Engineer: How does a minibinder grip a surface where exposed aromatic and aliphatic side chains lie among acidic ones? That is the problem at this site on the chi subunit of DNA polymerase III.

The target is: MTRIDFAFGAPDRLRTACQVVRKRYLAGQRLVVYCRDGSRLAAFDRMLWAFDDTSFVPHVLANDPLAAETPVVLTAGDPQQAAAAAGQGGQPQPSWLLNLDSDCPPGFEAFERLLEIVSDDPEDKQAARQRWRTYLTAGHTPQSHDLSRQQPDG

The starting binder is: MSVEEIPEEVIEISERAIKKAKKLGLPPQFIPNFLFVKILAERYLEEAKDGKMSDYASEQIRYMLEVLEKQEEKLDEMEEEEEEEQ

In silico complex, binder last:
């Protein structure tokens, strides 16, 4: 059953997501980043290139012919199809799913892990509460992590 | 710079950056990012030659060029420091 983790207290949802993606990429994890809102996904795409001056995370849209060259892909469509497109950095590992949309990702139950990020913005918190209830009703037990109280990863 | 010239420049800078990083004895983790960018640029160059380069690919390769230029500038500064010590 999919393990669902909510990280709340993020100062900025998209920038925090960039940090999560980089951490998972460096750990060798395959990722699908889902957002049906095309303008938000485009903003995240640009930010993921720029947020760290010392390196960059190779990534493309899942429908790009170069998706097979990267373990990180972005999609506004079916996350399972995107997971099939993403390249392997080594031995096969299941892709994790990162949600940047306001709604729950379709087909999230096919993934081992689903990562959720919640900023302090009231609209983001309200949408996240709706997603949390949806996961509970579907029989999942999401876990929560308060980023405002946590030490930086290290 | 033309649609073919940008990926060609990215390939050339990434190759120079790999060579400079090895000459400077930098840790091997610097190499994989340049290699990924080179691979992506090689694919985008093929798309450009076929007249099939998407707007997405054009945006990506231009950003890659900007980042690579900054990173090569840092490598050049490190090389200048080593030459002054001799």
């Amino acid at each position: 059953m999919t393990r669902i983790d909510f990280a709340f207290g993020a100062p900025d949802r998209l920038r925090t997501a960039c940090q999560v993606v980089r951490k998972r990429y460096l750990a060798g994890q395959r990722l699908v980043v889902y957002c049906r809102d095309g303008s938000r996904l485009a903003a995240f795409d640009r930010m993921l290139w720029a947020f760290d001056d010392t390196s960059f995370v190779p990534h493309v849209l899942a429908n790009d012919p170069l998706a097979a060259e990267t373990p990180v892909v972005l999609t506004a469509g079916d996350p399972q199809q995107a997971a099939a497109a993403a390249g392997q950095g080594g031995q096969p590992q299941p892709s994790w799913l990162l949600n940047l949309d306001s709604d729950c990702p379709p087909g999230f139950e096919a993934f081992e892990r689903l990562l959720e990020i919640v900023s302090d913005d009231p609209e983001d918190k309200q949408a996240a509460r709706q997603r949390w209830r949806t996961y509970l009703t579907a029989g999942h037990t999401p876990q929560s992590h308060d980023l405002s109280r946590q030490q930086p990863d290290g | 710079m033309s649609v073919e010239e940008i990926p060609e420049e990215v390939i050339e800078i990434s190759e120079r950056a790999i060579k400079k990083a090895k000459k400077l004895g930098l840790p091997p983790q610097f190499i994989p990012n340049f290699l990924f960018v080179k691979i992506l640029a090689e694919r985008y160059l093929e798309e450009a030659k076929d007249g099939k380069m998407s707007d997405y690919a054009s945006e990506q390769i231009r950003y890659m060029l900007e980042v690579l230029e900054k990173q090569e500038e840092k490598l050049d500064e490190m090389e200048e420091e080593e030459e002054e010590e001799q």

Analyst: It has to cover greasy groups without leaving polar ones buried and unpaired. All structures and binding effects here come from prediction, not laboratory measurement. Binder helices 2 and 3 face the site, and every substitution is in the binder.

Engineer: What does F34Y, in helix 2, do?

Analyst: It is predicted to stabilize the complex greatly and becomes the running best. F34 has no steady contact, whereas Y34 lies against target F56. Binder F36 also reaches target V60, although binder R43 loses its salt bridge to target E69. Better hydrophobic coverage may outweigh that loss.

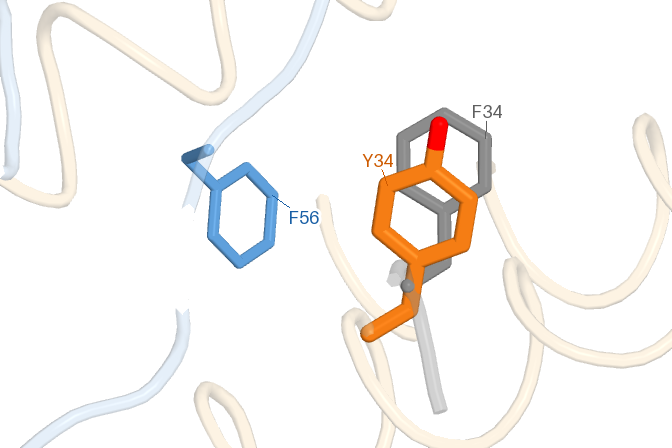
F34Y beside target F56, with the old side chain gray, the new one orange and target residues blue. Only one of the repeated predictions is pictured each time, with dashes for its possible hydrogen bonds; the description keeps to bonds found in a majority of the models.

Engineer: And F36N, L40R and K70R?

Analyst: This mutant is predicted to be harmful, so it is dropped. The pose shifts. F36 covers target W49, P58, H59 and V60, but N36 keeps only P58. R40 adds a hydrogen bond to target T70, and R70 stays peripheral. Losing the ring plausibly costs more than the polar contact returns.

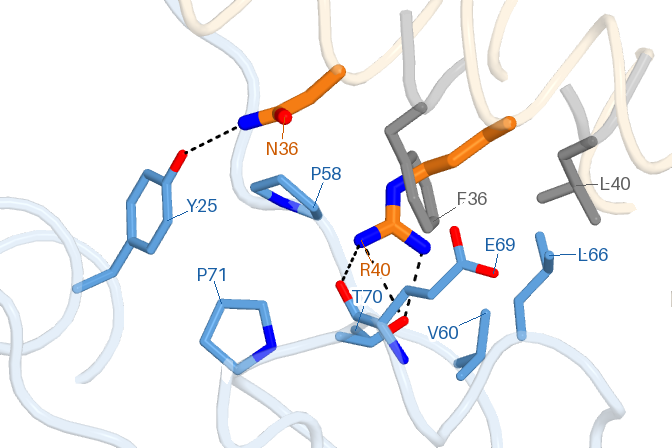
F36N and L40R near target P58, V60, L66 and T70.

Engineer: What about Q71H, in helix 3?

Analyst: The prediction is that it destabilizes the complex, and Q71 stays. Histidine rests on target F56 but gives up glutamine's hydrogen bond to the backbone of target T54, apparently the more useful contact.

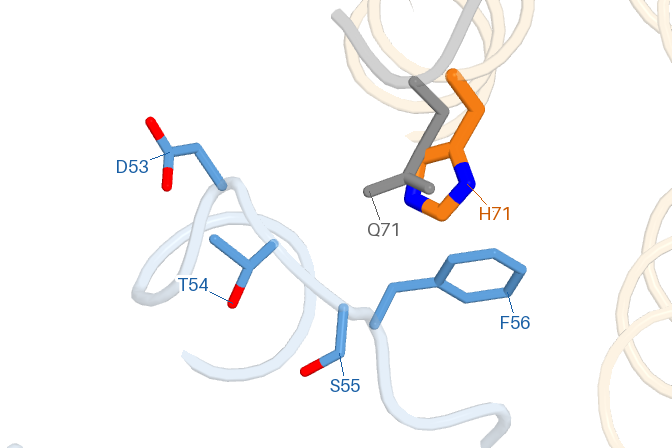
Q71H near target T54 and F56.

Engineer: How does L40Y fare?

Analyst: It is predicted to be harmful and is set aside. Leucine touches target L66; tyrosine adds W49, P58, V60 and a hydrogen bond to T70. However, binder F36 loses target V60, and binder R43 loses a salt bridge to target D64. The ring may gain at its neighbors' expense.

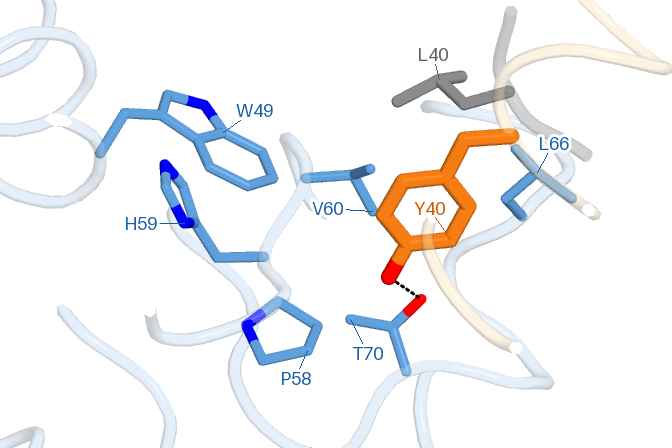
L40Y among target W49, P58, V60, L66 and T70.

Engineer: What of Q29H, N33A and L68M?

Analyst: Together they are predicted to stabilize the complex, and all join the running best. H29 finds target L26, and M68 settles against target F56, which leucine only grazes. A33 forfeits asparagine's hydrogen bonds to target Y25 and the F56 backbone but still contacts F56 and P58. Added packing may compensate, though no single substitution can take the credit.

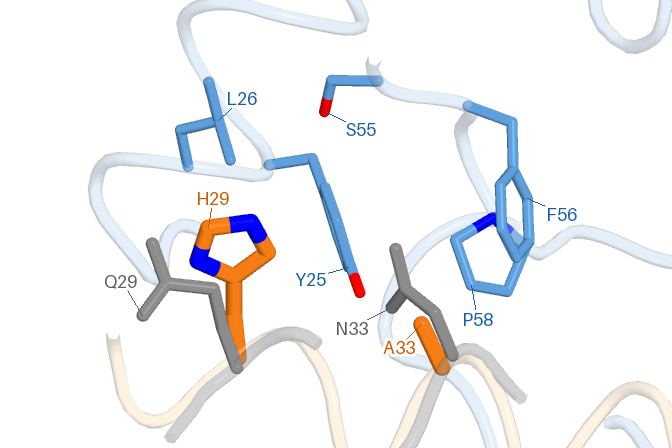
Q29H and N33A near target Y25, L26, F56 and P58.

Engineer: Suppose we combine F30H, L40Y and K74R?

Analyst: That combination is predicted to be helpful and becomes the running best. This time Y40 lies on target V60, D64 and L66, hydrogen-bonding to D64 instead of T70. R74 newly meets target T54, while H30 brushes T54 and S55. Tyrosine's value seems to depend on its surroundings, but its share here is not isolated.

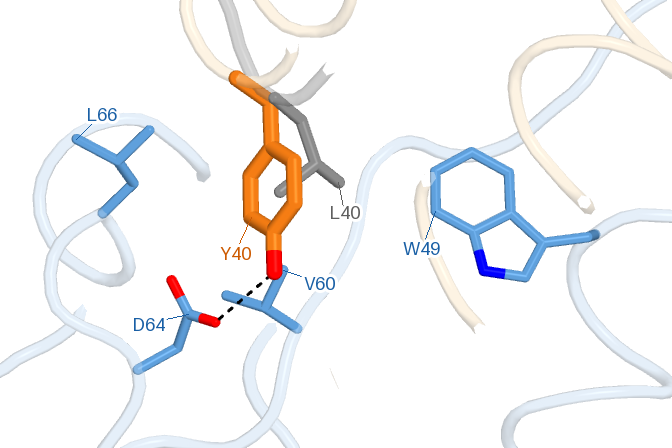
L40Y with target V60, D64 and L66.

Engineer: How about E47Q, M64Q and V67A?

Analyst: These are predicted to destabilize the complex, leaving the running best unchanged. Position 47 has no steady contact either way. Q64 still meets target W49, but with a polar amide, and A67 keeps target F56 while losing valine's contact with W49. Poorer nonpolar cover for that tryptophan is a likely cause.

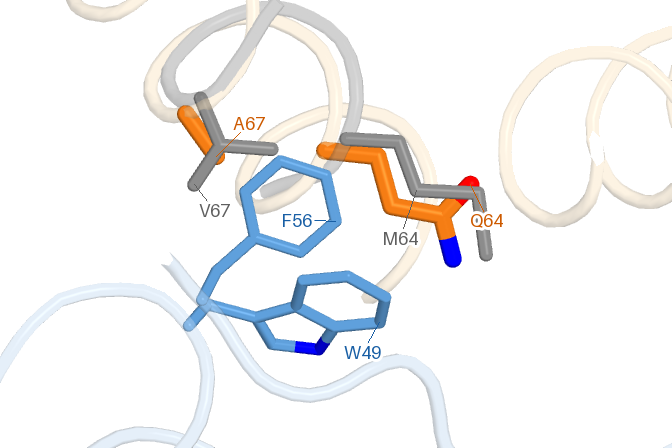
M64Q and V67A beside target W49 and F56.

Engineer: What happens with A33F, I39W and M64F?

Analyst: They are predicted to be very harmful and are discarded. No reliable pose emerges, so the new contacts are unknown. In the running best, A33 sits against target F56 and P58, M64 against W49, and I39 skims L66. The bulky rings may simply not fit.

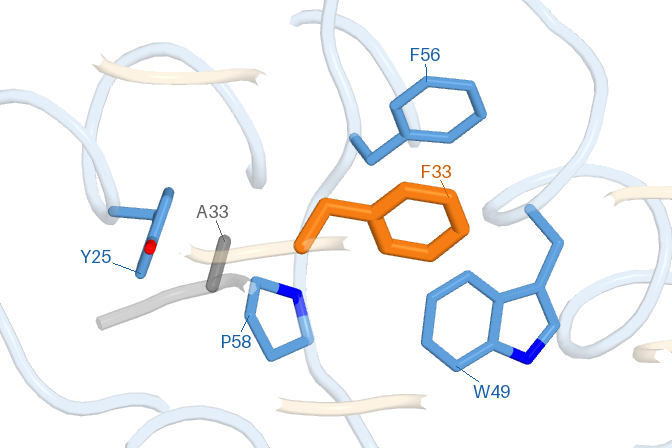
A33F with target Y25, W49, F56 and P58.

Engineer: And H30L, Y34W and V67L?

Analyst: This mutant is predicted to destabilize the complex sharply and is not kept. L30 now leans on target S55, W34 retains F56, and L67 retains W49 and F56. Those contacts hardly explain it. Farther off, binder Y40 and Y56 both lose packing on target D64, so larger side chains may disturb the overall seating.

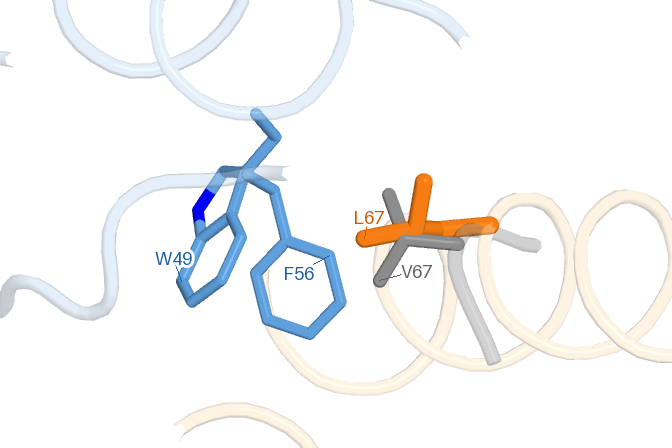
V67L next to target W49 and F56.

Engineer: What about Y40F, R43T and M64N?

Analyst: They are predicted to be strongly harmful, so none carries forward. F40 lacks the hydroxyl that bonds to target D64 and has no steady contact at all. T43 loses target P65 and L66, and N64 scarcely reaches W49. Shorter side chains probably loosen both helices' hold.

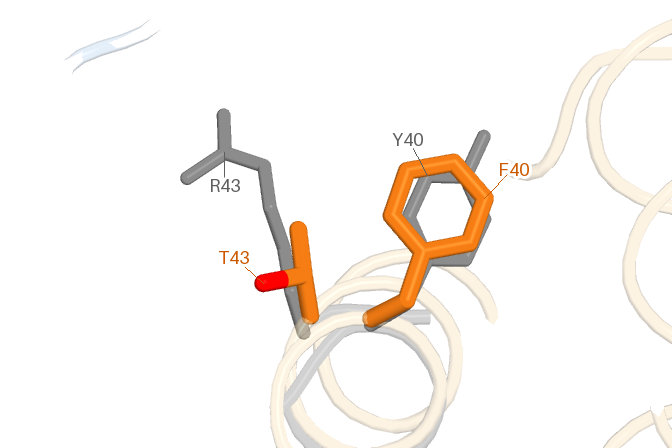
Y40F and R43T, with the earlier binder overlaid on the mutant's pose.

Engineer: What does M64Q do by itself?

Analyst: It is predicted to destabilize the complex severely, and M64 stays. Methionine packs against target W49, while glutamine only glances off it, and binder Y40 loses its hydrogen bond to target D64. A flexible nonpolar chain seems to suit the indole best. The contacts do not clearly explain why the earlier mutant containing M64Q suffers less.

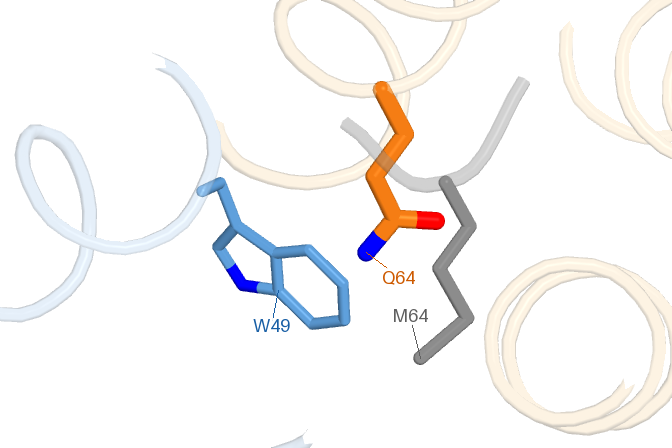
M64Q beside target W49.

Engineer: How do F36Y, R43Q and Y56L fare?

Analyst: The set is predicted to be very harmful and is dropped, with no dependable pose. Binder Y56 normally hydrogen-bonds to target D45 and the L61 backbone, which leucine's side chain cannot do. The substitutions also alter binder F36, on target P58 and V60, and R43, on P65 and L66, so the blame cannot be divided.

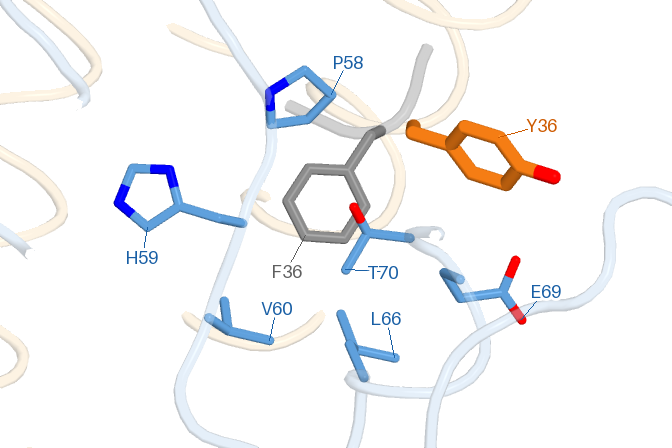
F36Y overlaid on the earlier pose, near target P58, V60, E69 and T70.

Engineer: And F36R, Y40E and Y56L?

Analyst: A large destabilization of the complex is predicted, and the running best stands. The placement is too uncertain to read contacts from. All these positions lose rings that cover target V60, and E40 would put a negative charge near target D64, probably repelling it.

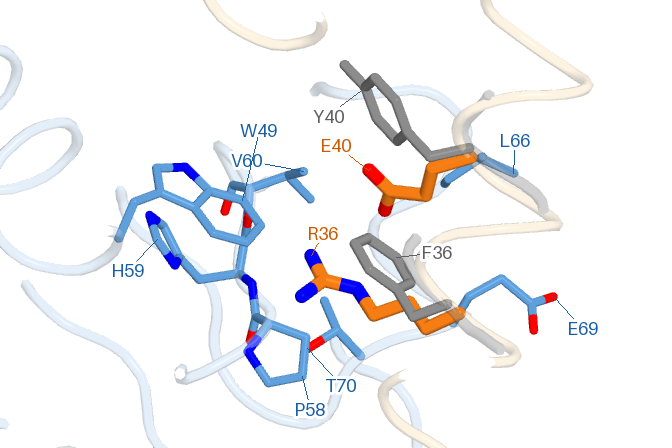
F36R and Y40E overlaid on the earlier pose, near target P58, V60 and L66.

Engineer: What about Y40W?

Analyst: It is predicted to be markedly harmful, so Y40 remains. Tryptophan keeps target V60, L66 and the hydrogen bond to D64, but no longer packs on D64. Binder Y56 loses target V60 and D64, suggesting that the wider ring displaces it.

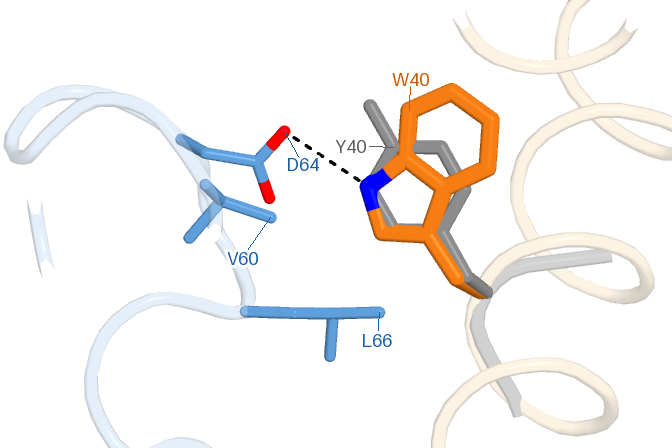
Y40W with target V60, D64 and L66.

Engineer: Then F36E, Y40W and M68L?

Analyst: These are predicted to destabilize the complex heavily and are rejected. No trustworthy pose forms. Y40W is already unfavorable alone, E36 replaces a ring near target E69 with a like charge, and L68 undoes the methionine that reaches target F56.

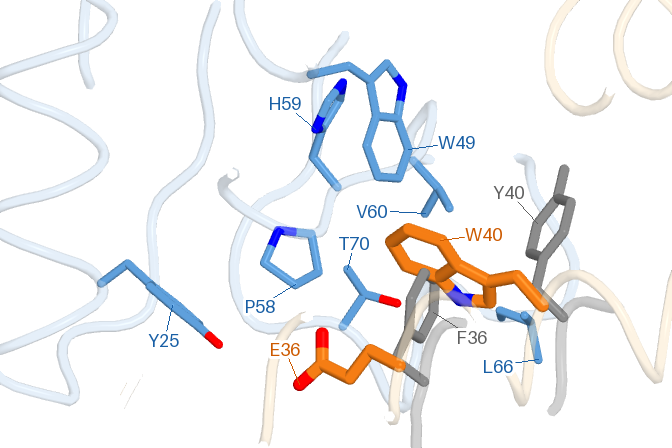
F36E and Y40W near target P58, V60, L66 and T70.

Engineer: What of Y56F, Y63R and R74K?

Analyst: This mutant is predicted to be very harmful and is not kept. Its pose is also unresolved. Phenylalanine lacks the hydroxyl that binder Y56 offers target D45, R63 replaces a ring lying on target R46 and W49, and K74 reverses the substitution that reaches target T54. The lost hydroxyl and repulsion from R46 are both plausible causes.

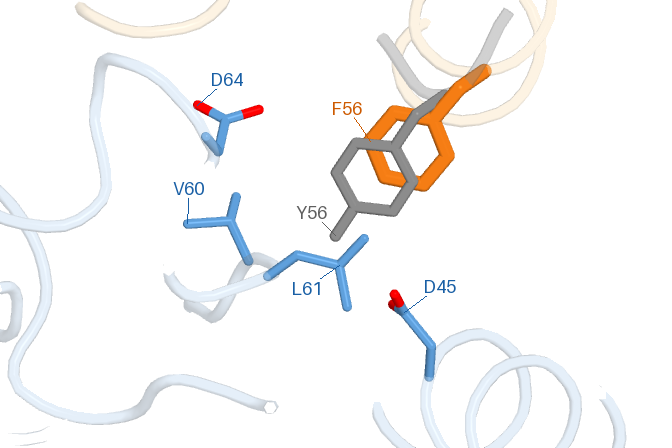
Y56F overlaid on the earlier pose, with target D45, V60, L61 and D64.

Engineer: Which design is best overall?

Analyst: The one carrying Q29H, F30H, N33A, F34Y, L40Y, L68M and K74R. It is predicted to bind far better than the start, with a confidently modelled interface.

Its sequence is: MSVEEIPEEVIEISERAIKKAKKLGLPPHHIPAYLFVKIYAERYLEEAKDGKMSDYASEQIRYMLEVMEKQEERLDEMEEEEEEEQ

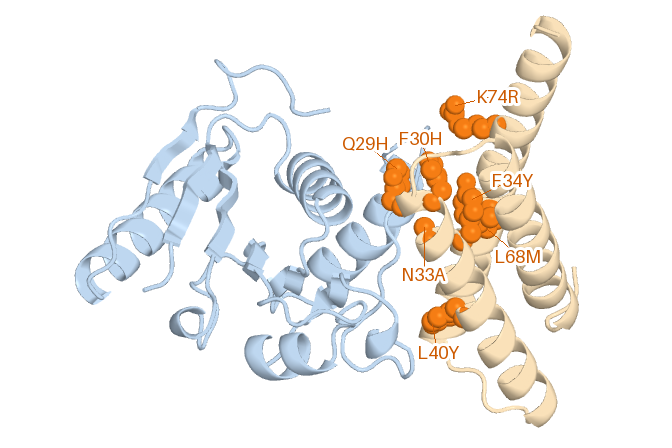
The final complex, with the target pale blue, the binder pale orange and side chains that differ from the start as orange spheres.

Engineer: So what does this target want?

Analyst: The predictions favor closely fitted nonpolar cover. Binder A33, Y34, V37, V67 and M68 surround target F56; binder Y63 and M64 cover target W49; and binder F36 spans target P58 and V60. They also favor well-placed hydrogen bonds: binder Y40 to target D64, Y56 to D45 and the L61 backbone, Q60 to D45 and W49, and Q71 to the T54 backbone.

Single substitutions support tyrosine at 34, methionine at 64, glutamine at 71, and tyrosine over tryptophan at 40, though tyrosine there depends on context. With less certainty, grouped substitutions argue against polar or charged residues at 36, losing the hydroxyl at 56, and extra bulk at 33 or 67.